Researcher: The site on our target, the probable chemoreceptor glutamine deamidase CheD from Chloroflexota, mixes greasy side chains with exposed loop backbone. A binder has to cover the former without stranding the polar groups of the latter.

The target sequence is: MRAEQENVVVGLGEIKITKDPQVVLTCLGLGSCIGLAAYDPVTRVAAMAHIVLPADKGTTGHSQSPAKYANTAIPALLQEMKAHGGTLGRIVVKLAGGARMSLAAGLDSIFKIGEQNVAATTEALKAAGIRVAASDTGGEQGRTMKLYTESGQVTVVTAGTKTNEL

The starting minibinder, of 83 residues, is: QSVSISERVKRLVKILLKAVEKNKKPPTPKEFREYAEKLAEELDRLAKDNPDKFKDADEEIDEVLVFFIYIENVENLVFLRKQ

Predicted structure:
């Protein structure tokens, strides 16, 4: 049982990395966004990305926030994990989020952002040779995802009541 | 010739911002959500009238989507905190 934990929030379009066993990386209020939790259980390098959109489509000026897009966030996150002692063959990835947009149903019917975020994230991980060990994606409800640096445990709280371990 | 989808999206955003300003006080969270929903309805109408042209306005559409995603994130935070 942990007596002291420091909750570190990963905001929209951010990536955060830590080896501090007291840190819990947290993506709050995931709707159509993807929370990506990555962990090397040997070196205990923990990383989390809060992915907002499926793909950076631009050919110029598209790097202002690499963590914002699935196609740029995943290479950036993996590069940072390697720099902190992570090894691709050991990295365990778990995903949460990708719900339908509740506010703008008309736009969601056209763009399907939650679904496209899941697809783009999955494709970028496949291109990097990384398997998704567990996921809690889709649906219509908001989620909060936590990654516990000490253990690699990932939990997801869905709007309402349920806490699930992935 | 015809106005691009990007310029039409920019005009809609400006119209909604102007409507917020005319009240001379900041909108409540409920009013802000109502303005966002009206923007979504107008964009839906534009998409139905021009199904292929929306793809050409990628930058402006992404800005609008990020705006809605930000609002959704804030609302999810409020809803989750009440649990």
């Amino acid at each position: 049982m942990r007596a002291e934990q420091e909750n570190v929030v990963v905001g929209l379009g951010e990536i955060k990395i830590t080896k501090d066993p007291q840190v819990v990386l947290t993506c709050l209020g995931l709707g159509s966004c993807i929370g990506l939790a990555a962990y090397d259980p040997v070196t205990r390098v923990a990383a989390m990305a809060h992915i907002v959109l499926p793909a950076d489509k631009g050919t110029t000026g598209h790097s202002q926030s690499p963590a914002k897009y699935a196609n740029t966030a995943i290479p950036a996150l993996l590069q940072e994990m390697k720099a902190h002692g992570g090894t691709l063959g050991r990295i365990v990835v778990k995903l949460a989020g990708g719900a339908r947009m509740s506010l703008a149903a008309g736009l969601d019917s056209i763009f399907k952002i939650g679904e496209q975020n899941v697809a783009a994230t999955t494709e970028a991980l496949k291109a990097a040779g990384i398997r998704v060990a567990a996921s809690d994606t889709g649906g219509e409800q908001g989620r909060t995802m936590k990654l516990y640096t000490e253990s690699g445990q990932v939990t997801v709280v869905t709007a309402g009541t349920k806490t699930n371990e992935l | 010739q015809s106005v691009s989808i990007s310029e039409r999206v920019k005009r809609l955003v400006k119209i909604l911002l102007k409507a917020v300003e005319k009240n001379k006080k900041p909108p409540t969270p409920k009013e802000f959500r109502e303005y966002a929903e009206k923007l979504a309805e107008e964009l839906d109408r534009l998409a139905k009238d021009n199904p292929d042209k929306f793809k050409d306005a990628d930058e402006e559409i992404d800005e609008v989507l990020v705006f809605f995603i930000y609002i959704e994130n804030v609302e999810n935070l409020v809803f989750l905190r009440k649990q």

How do they meet?

Modeller: Every structure and outcome here is computed, and none has been tested experimentally. The binder's second helix lies against target L103, A104, L107 and I110. Its fourth helix runs from target F111 and L53, past M101, to the backbone of L28 and G29. Each candidate is compared with the parent, the best design so far, and substitutions always refer to the binder.

Researcher: Take R33Q, I69L, E72A and L77F. The original residues rest on target L103, V52, M101 and L28, respectively. What happens?

Modeller: Computed binding goes down. The candidate has no reliable placement, so its contacts cannot show which substitution is responsible.

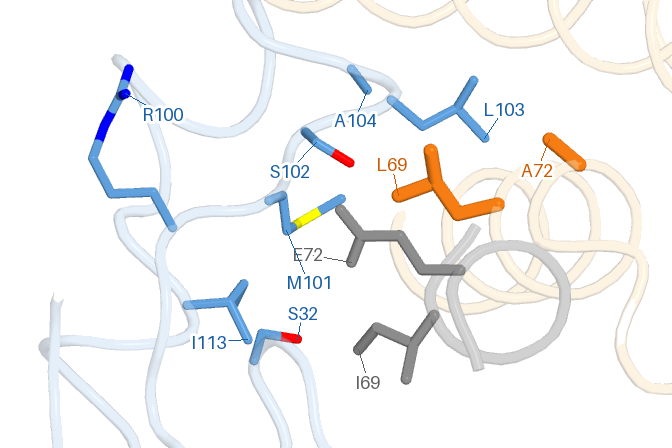
E72A and I69L near target M101 and I113, with old side chains gray, new ones orange and target residues blue. These views use one predicted model apiece and draw its polar contacts as dashes; the description keeps to bonds found in a majority of the models.

Researcher: What about D44Q, D62L, I71R and N76T? D44 grazes target G106 and I110, D62 meets target L53 and pairs with K57, I71 touches target L103, and N76 hydrogen-bonds to the target's G29 backbone.

Modeller: That takes computed binding down, and the pose is uncertain. Removing a salt bridge or putting a charge beside a leucine could each contribute.

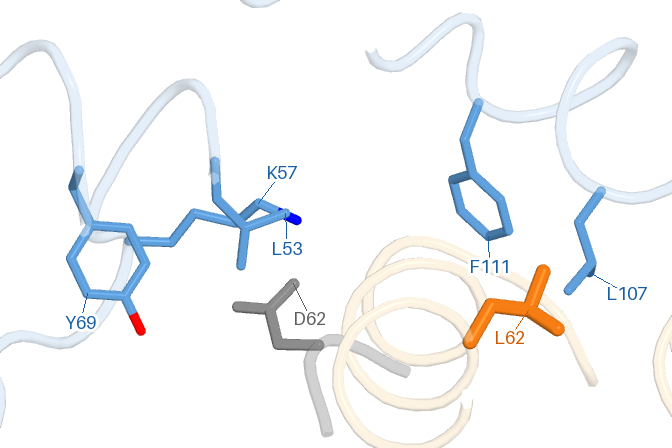
D62L beside target L53, K57 and Y69.

Researcher: And L43F with L77Q, where the leucines contact target L107 and L28?

Modeller: Computed binding goes up, and this candidate becomes the parent. Both new residues keep the same partners, so the contacts leave the gain unexplained. Phenylalanine may fill the space beside target L107 more fully.

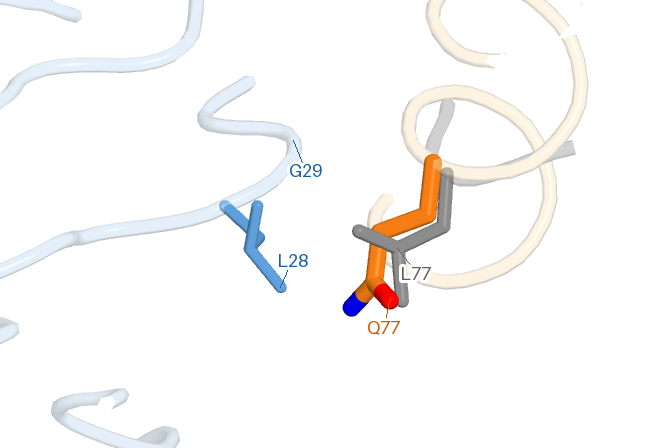
L77Q beside target L28 and G29.

Researcher: Consider R33I, A40Q, D62Y and N76H. In this parent R33 has no lasting partner, A40 touches target A104, D62 meets target L53, and N76 bonds to target G29.

Modeller: Computed binding goes down sharply, with no dependable pose. Larger side chains at binder positions 40, 62 and 76 may crowd the interface.

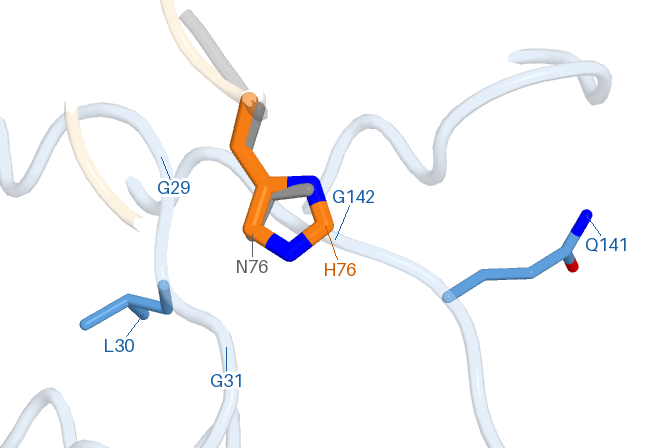
N76H near target G29, L30 and G142.

Researcher: How about A57L, D62G, F68W and Y70W? A57 touches target F111 and makes a backbone hydrogen bond to target K57. D62 meets target L53, F68 covers target L103, A104 and L107, and Y70 brushes target L12.

Modeller: Here computed binding goes down. L57 touches target P54 and F111, and W70 settles on target L12. However, G62 hardly reaches target L53, W68 loses target L107, and binder I71 leaves target L103. Those losses probably outweigh the additions.

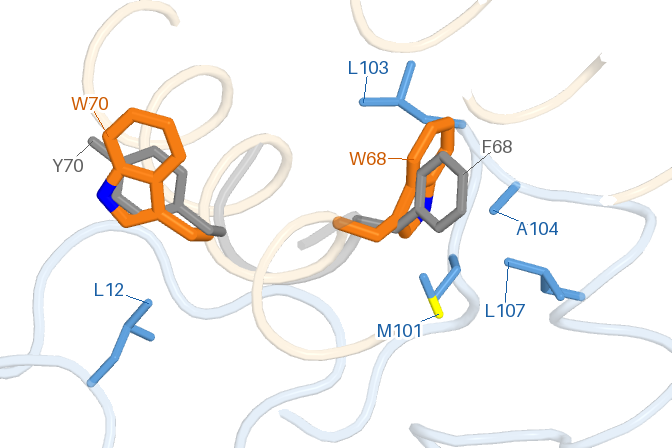
F68W and Y70W with target L12, L103 and L107.

Researcher: Next come A36G, D62P, I69V and E72L. A36 grazes target L103, D62 and I69 meet target L53 and V52, and E72 touches target G31 and M101 while hydrogen-bonding to S32.

Modeller: Computed binding goes a long way down, and the placement is unresolved. Glycine and proline may destabilize the two helices, and leucine cannot replace glutamate's hydrogen bonds.

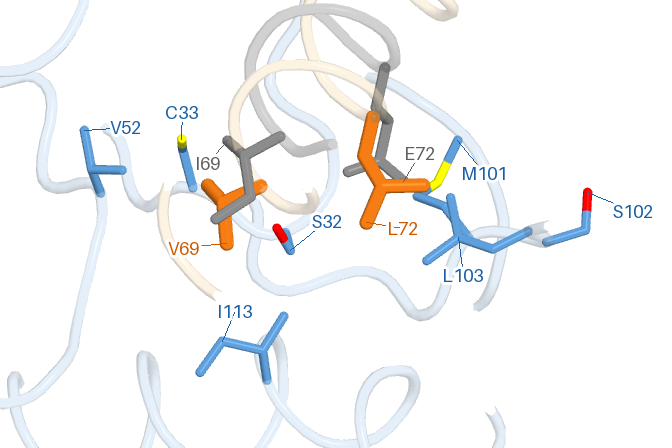
I69V and E72L near target S32, V52 and M101.

Researcher: What do K18A and P29A do? Neither original residue stays in touch with the target.

Modeller: Computed binding is about level, so the parent stays. The alanines make no lasting contact either, which probably explains it.

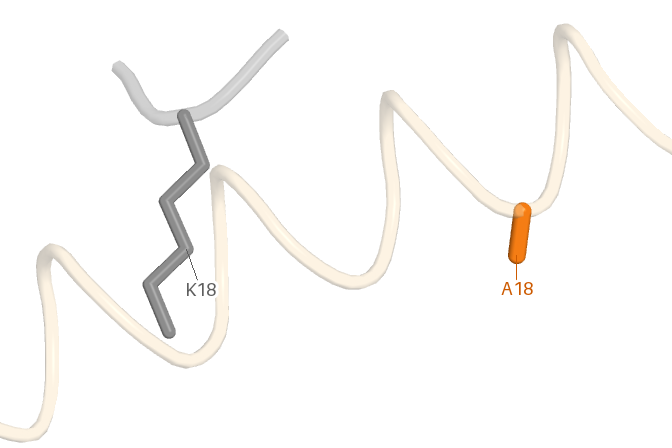
K18A, with no target residue close enough to draw.

Researcher: And D44S with N76Q? The parent's residues hydrogen-bond to the target backbone at G106 and G29.

Modeller: Computed binding hardly moves, and neither is kept. S44 touches target G106 and bonds to the L107 backbone, while Q76 touches target G29 without the bond. Elsewhere, gains at target F111 and Y69 may offset losses at A104 and I113.

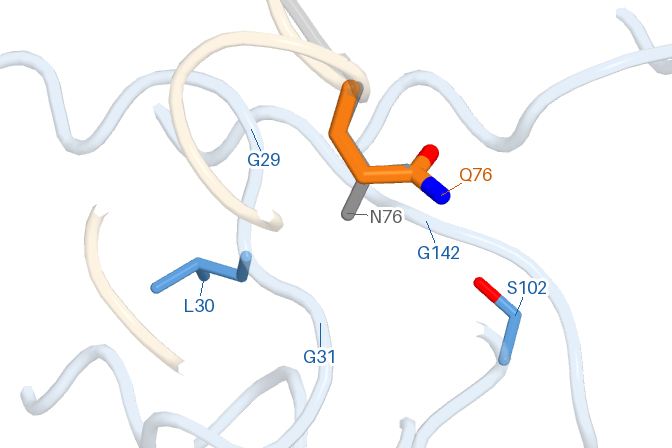
N76Q beside target G29 and G142.

Researcher: Take F43H and D44N, where F43 leans on target L107 and D44 bonds to target G106.

Modeller: These send computed binding far down, leaving no trustworthy pose. Histidine may be too polar for a place that accepts leucine and phenylalanine, though D44N could share the blame.

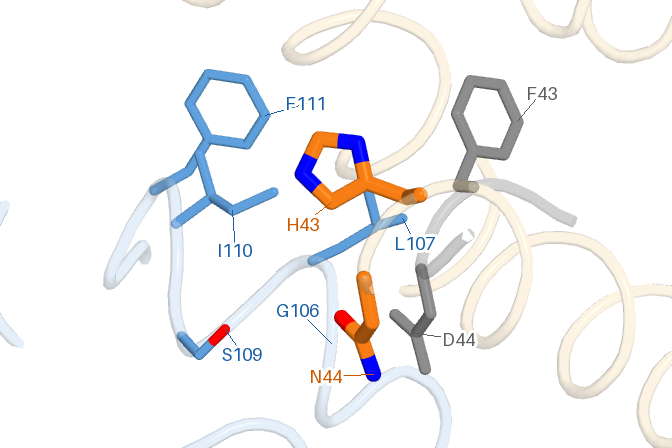
D44N and F43H near target G106, L107 and F111.

Researcher: What of I61M and I69A? These isoleucines sit against target F111 and V52.

Modeller: Computed binding goes down, despite new hydrogen bonds elsewhere. M61 still reaches target F111, but A69 only skims target L12, S32, C33 and V52. Alanine probably leaves a hollow that isoleucine fills.

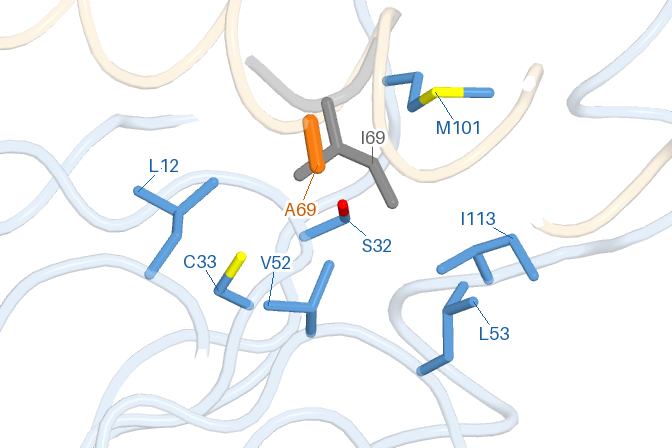
I69A among target L12, S32, C33 and V52.

Researcher: Now N23P, D44I, E72N and E75L. N23 and E75 lack steady partners, D44 bonds to target G106, and E72 contacts target G31, S32 and M101.

Modeller: Computed binding goes up, and all four enter the parent. I44 lies across target G106, L107 and I110. N72 touches target M101 and hydrogen-bonds to S102 and the L103 backbone. L75 brushes target L103, P23 has no partner, and binder R33 gains a bond to target S102. Better coverage of the greasy target helix is a plausible reason, but no substitution is isolated.

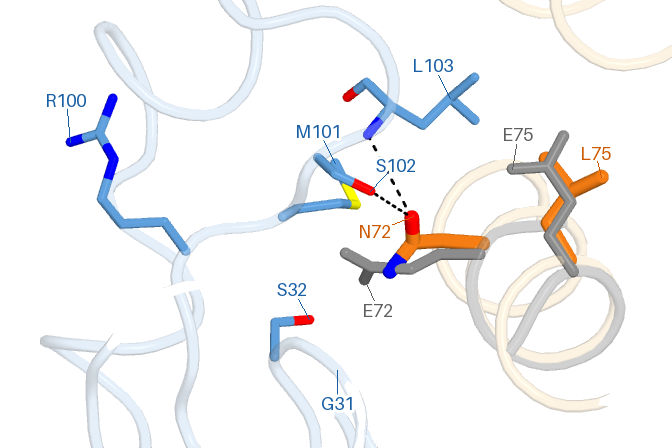
E72N and E75L with target M101, S102 and L103.

Researcher: How do R33L, N72Q, L75E and Q77F fare? R33 and N72 bond to target S102, N72 and L75 reach target L103, and Q77 rests on target L28.

Modeller: They bring computed binding down. Q72 still bonds to the loop and F77 keeps target L28, but L33 only grazes target L103, E75 has no steady contact, and binder A36 and L80 lose packing. A looser hold around target S102 and L103 may contribute.

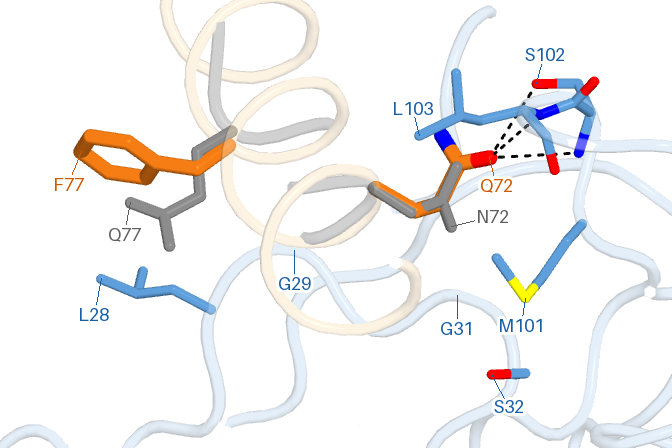
N72Q and Q77F near target L28, S102 and L103.

Researcher: Consider E63R, V66R, L75I and Q77H. E63 forms a salt bridge with target K68, while the others touch target L53, L103 and L28, in that order.

Modeller: Computed binding goes down steeply, and no pose is convincing. Two arginines near target K68 would plausibly turn attraction into repulsion.

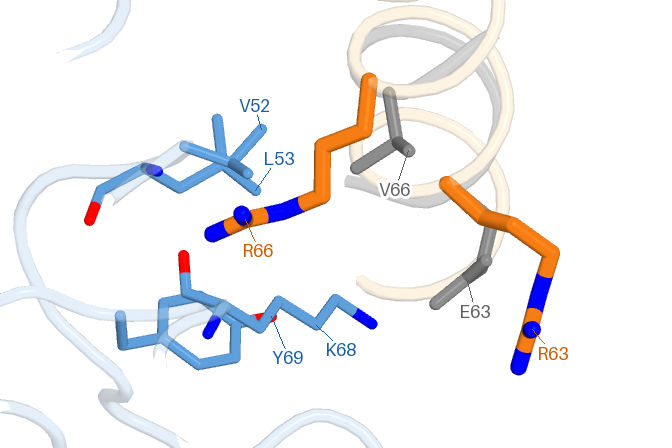
V66R and E63R beside target L53 and K68.

Researcher: And R33Y with L65W? R33 bonds to target S102, and L65 sits against target F111.

Modeller: Computed binding is down by a large margin, with the placement in doubt. Tryptophan may be too bulky for leucine's space, and tyrosine may not reproduce arginine's bond.

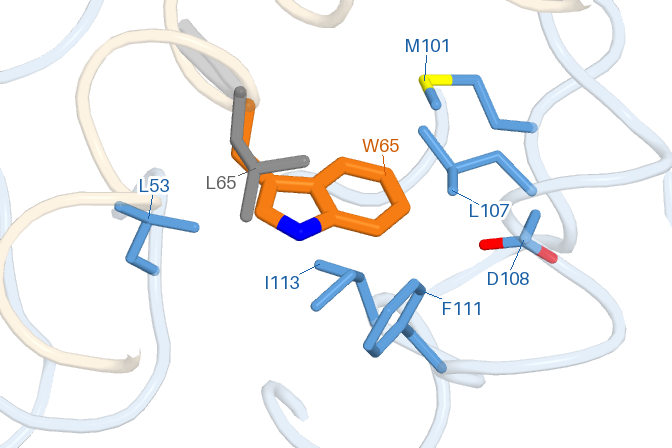
L65W among target L53, F111 and I113.

Researcher: What about I44G, I61V, V66I and Y70H? I44 covers target G106, L107 and I110, and the others meet target F111, L53 and L12, respectively.

Modeller: Computed binding goes down. V61, I66 and H70 keep those partners, and I66 adds target K68, but G44 scarcely reaches target L107 and I110. The binder's R33 hydrogen bond and E63 salt bridge also disappear, so both nonpolar and polar losses may count.

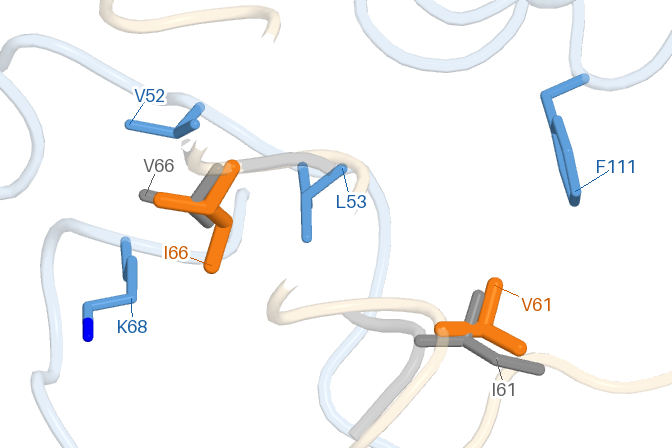
V66I and I61V with target L53, K68 and F111.

Researcher: Take A47L and E59D. Neither position has a steady target contact in the parent.

Modeller: With this pair computed binding goes up, giving a new parent. L47 reaches target F111, while binder D59 just brushes target T59. The added nonpolar contact seems the likelier cause, although the two substitutions come together.

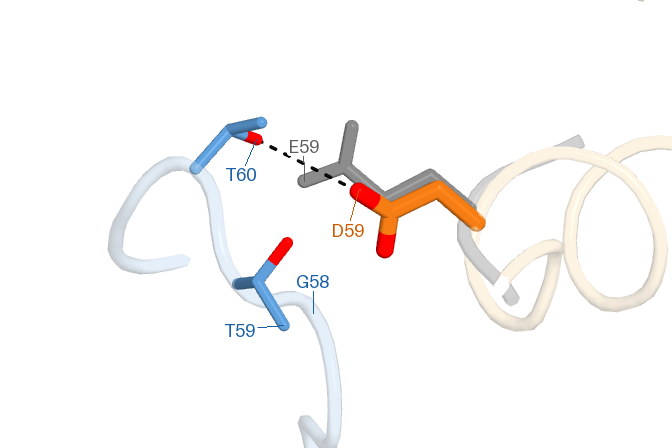
E59D near target G58, T59 and T60.

Researcher: What follows from V74K and N76I? V74 has no regular partner, and N76 bonds to the target's G29 backbone.

Modeller: Computed binding stays about the same, and the parent is retained. K74 makes no steady contact, and I76 lies against target G29 and G142, perhaps making up for the lost bond.

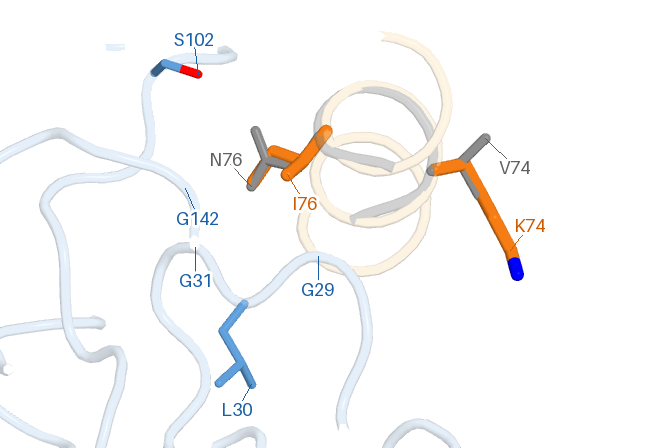
N76I and V74K with target G29 and G142.

Researcher: And N72E with N76I? N72 touches target M101 and bonds to S102 and L103, while N76 bonds to target G29.

Modeller: There is little change in computed binding, so neither is adopted. E72 keeps only target M101, and I76 again meets target G29 and G142. This suggests that N72's hydrogen bonds are dispensable here.

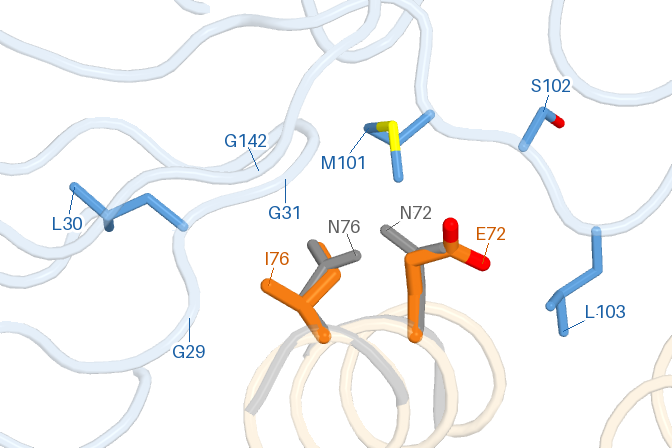
N72E and N76I near target G29, M101 and S102.

Researcher: Which design is best overall?

Modeller: The one carrying N23P, L43F, D44I, A47L, E59D, E72N, E75L and L77Q. Its computed binding is far above the starting design's, and its interface is predicted with confidence.

Its sequence is: QSVSISERVKRLVKILLKAVEKPKKPPTPKEFREYAEKLAEEFIRLLKDNPDKFKDADDEIDEVLVFFIYINNVLNQVFLRKQ

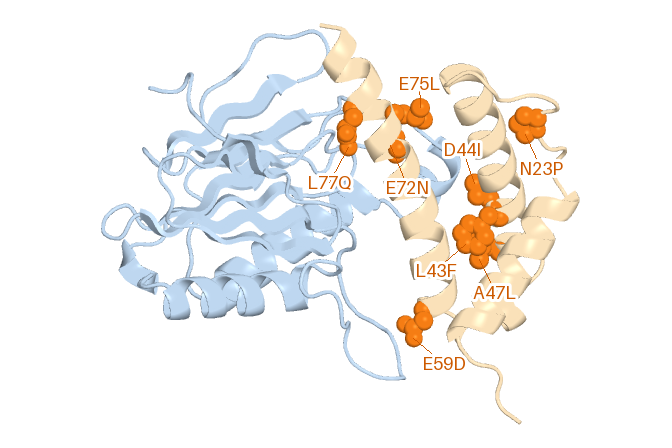
The final complex, with the target pale blue, the binder pale orange and side chains that differ from the start as orange spheres.

Researcher: So what does this target want from a binder?

Modeller: The predictions favor nonpolar cover for target L107, I110, F111 and I113, supplied by binder F43, I44, L47, I61, L65 and F68, with binder V66 and I69 against target L53 and V52. Around that core they favor polar partners: binder R33 at target S102, E63 at target K68, and D62 at target Y69. Binder N73 bonds to the target's L28 and G29 backbone, though it is never varied. There is latitude at binder position 72, for asparagine or glutamate, and at 76, for asparagine, glutamine or isoleucine.

The predictions disfavor candidates with glycine or proline substitutions at the helical interface, arginines near target K68, histidine at binder position 43, tryptophan at 65 or 68, or replacements of D62 or I69. Since every candidate combines substitutions, each of these preferences remains an inference.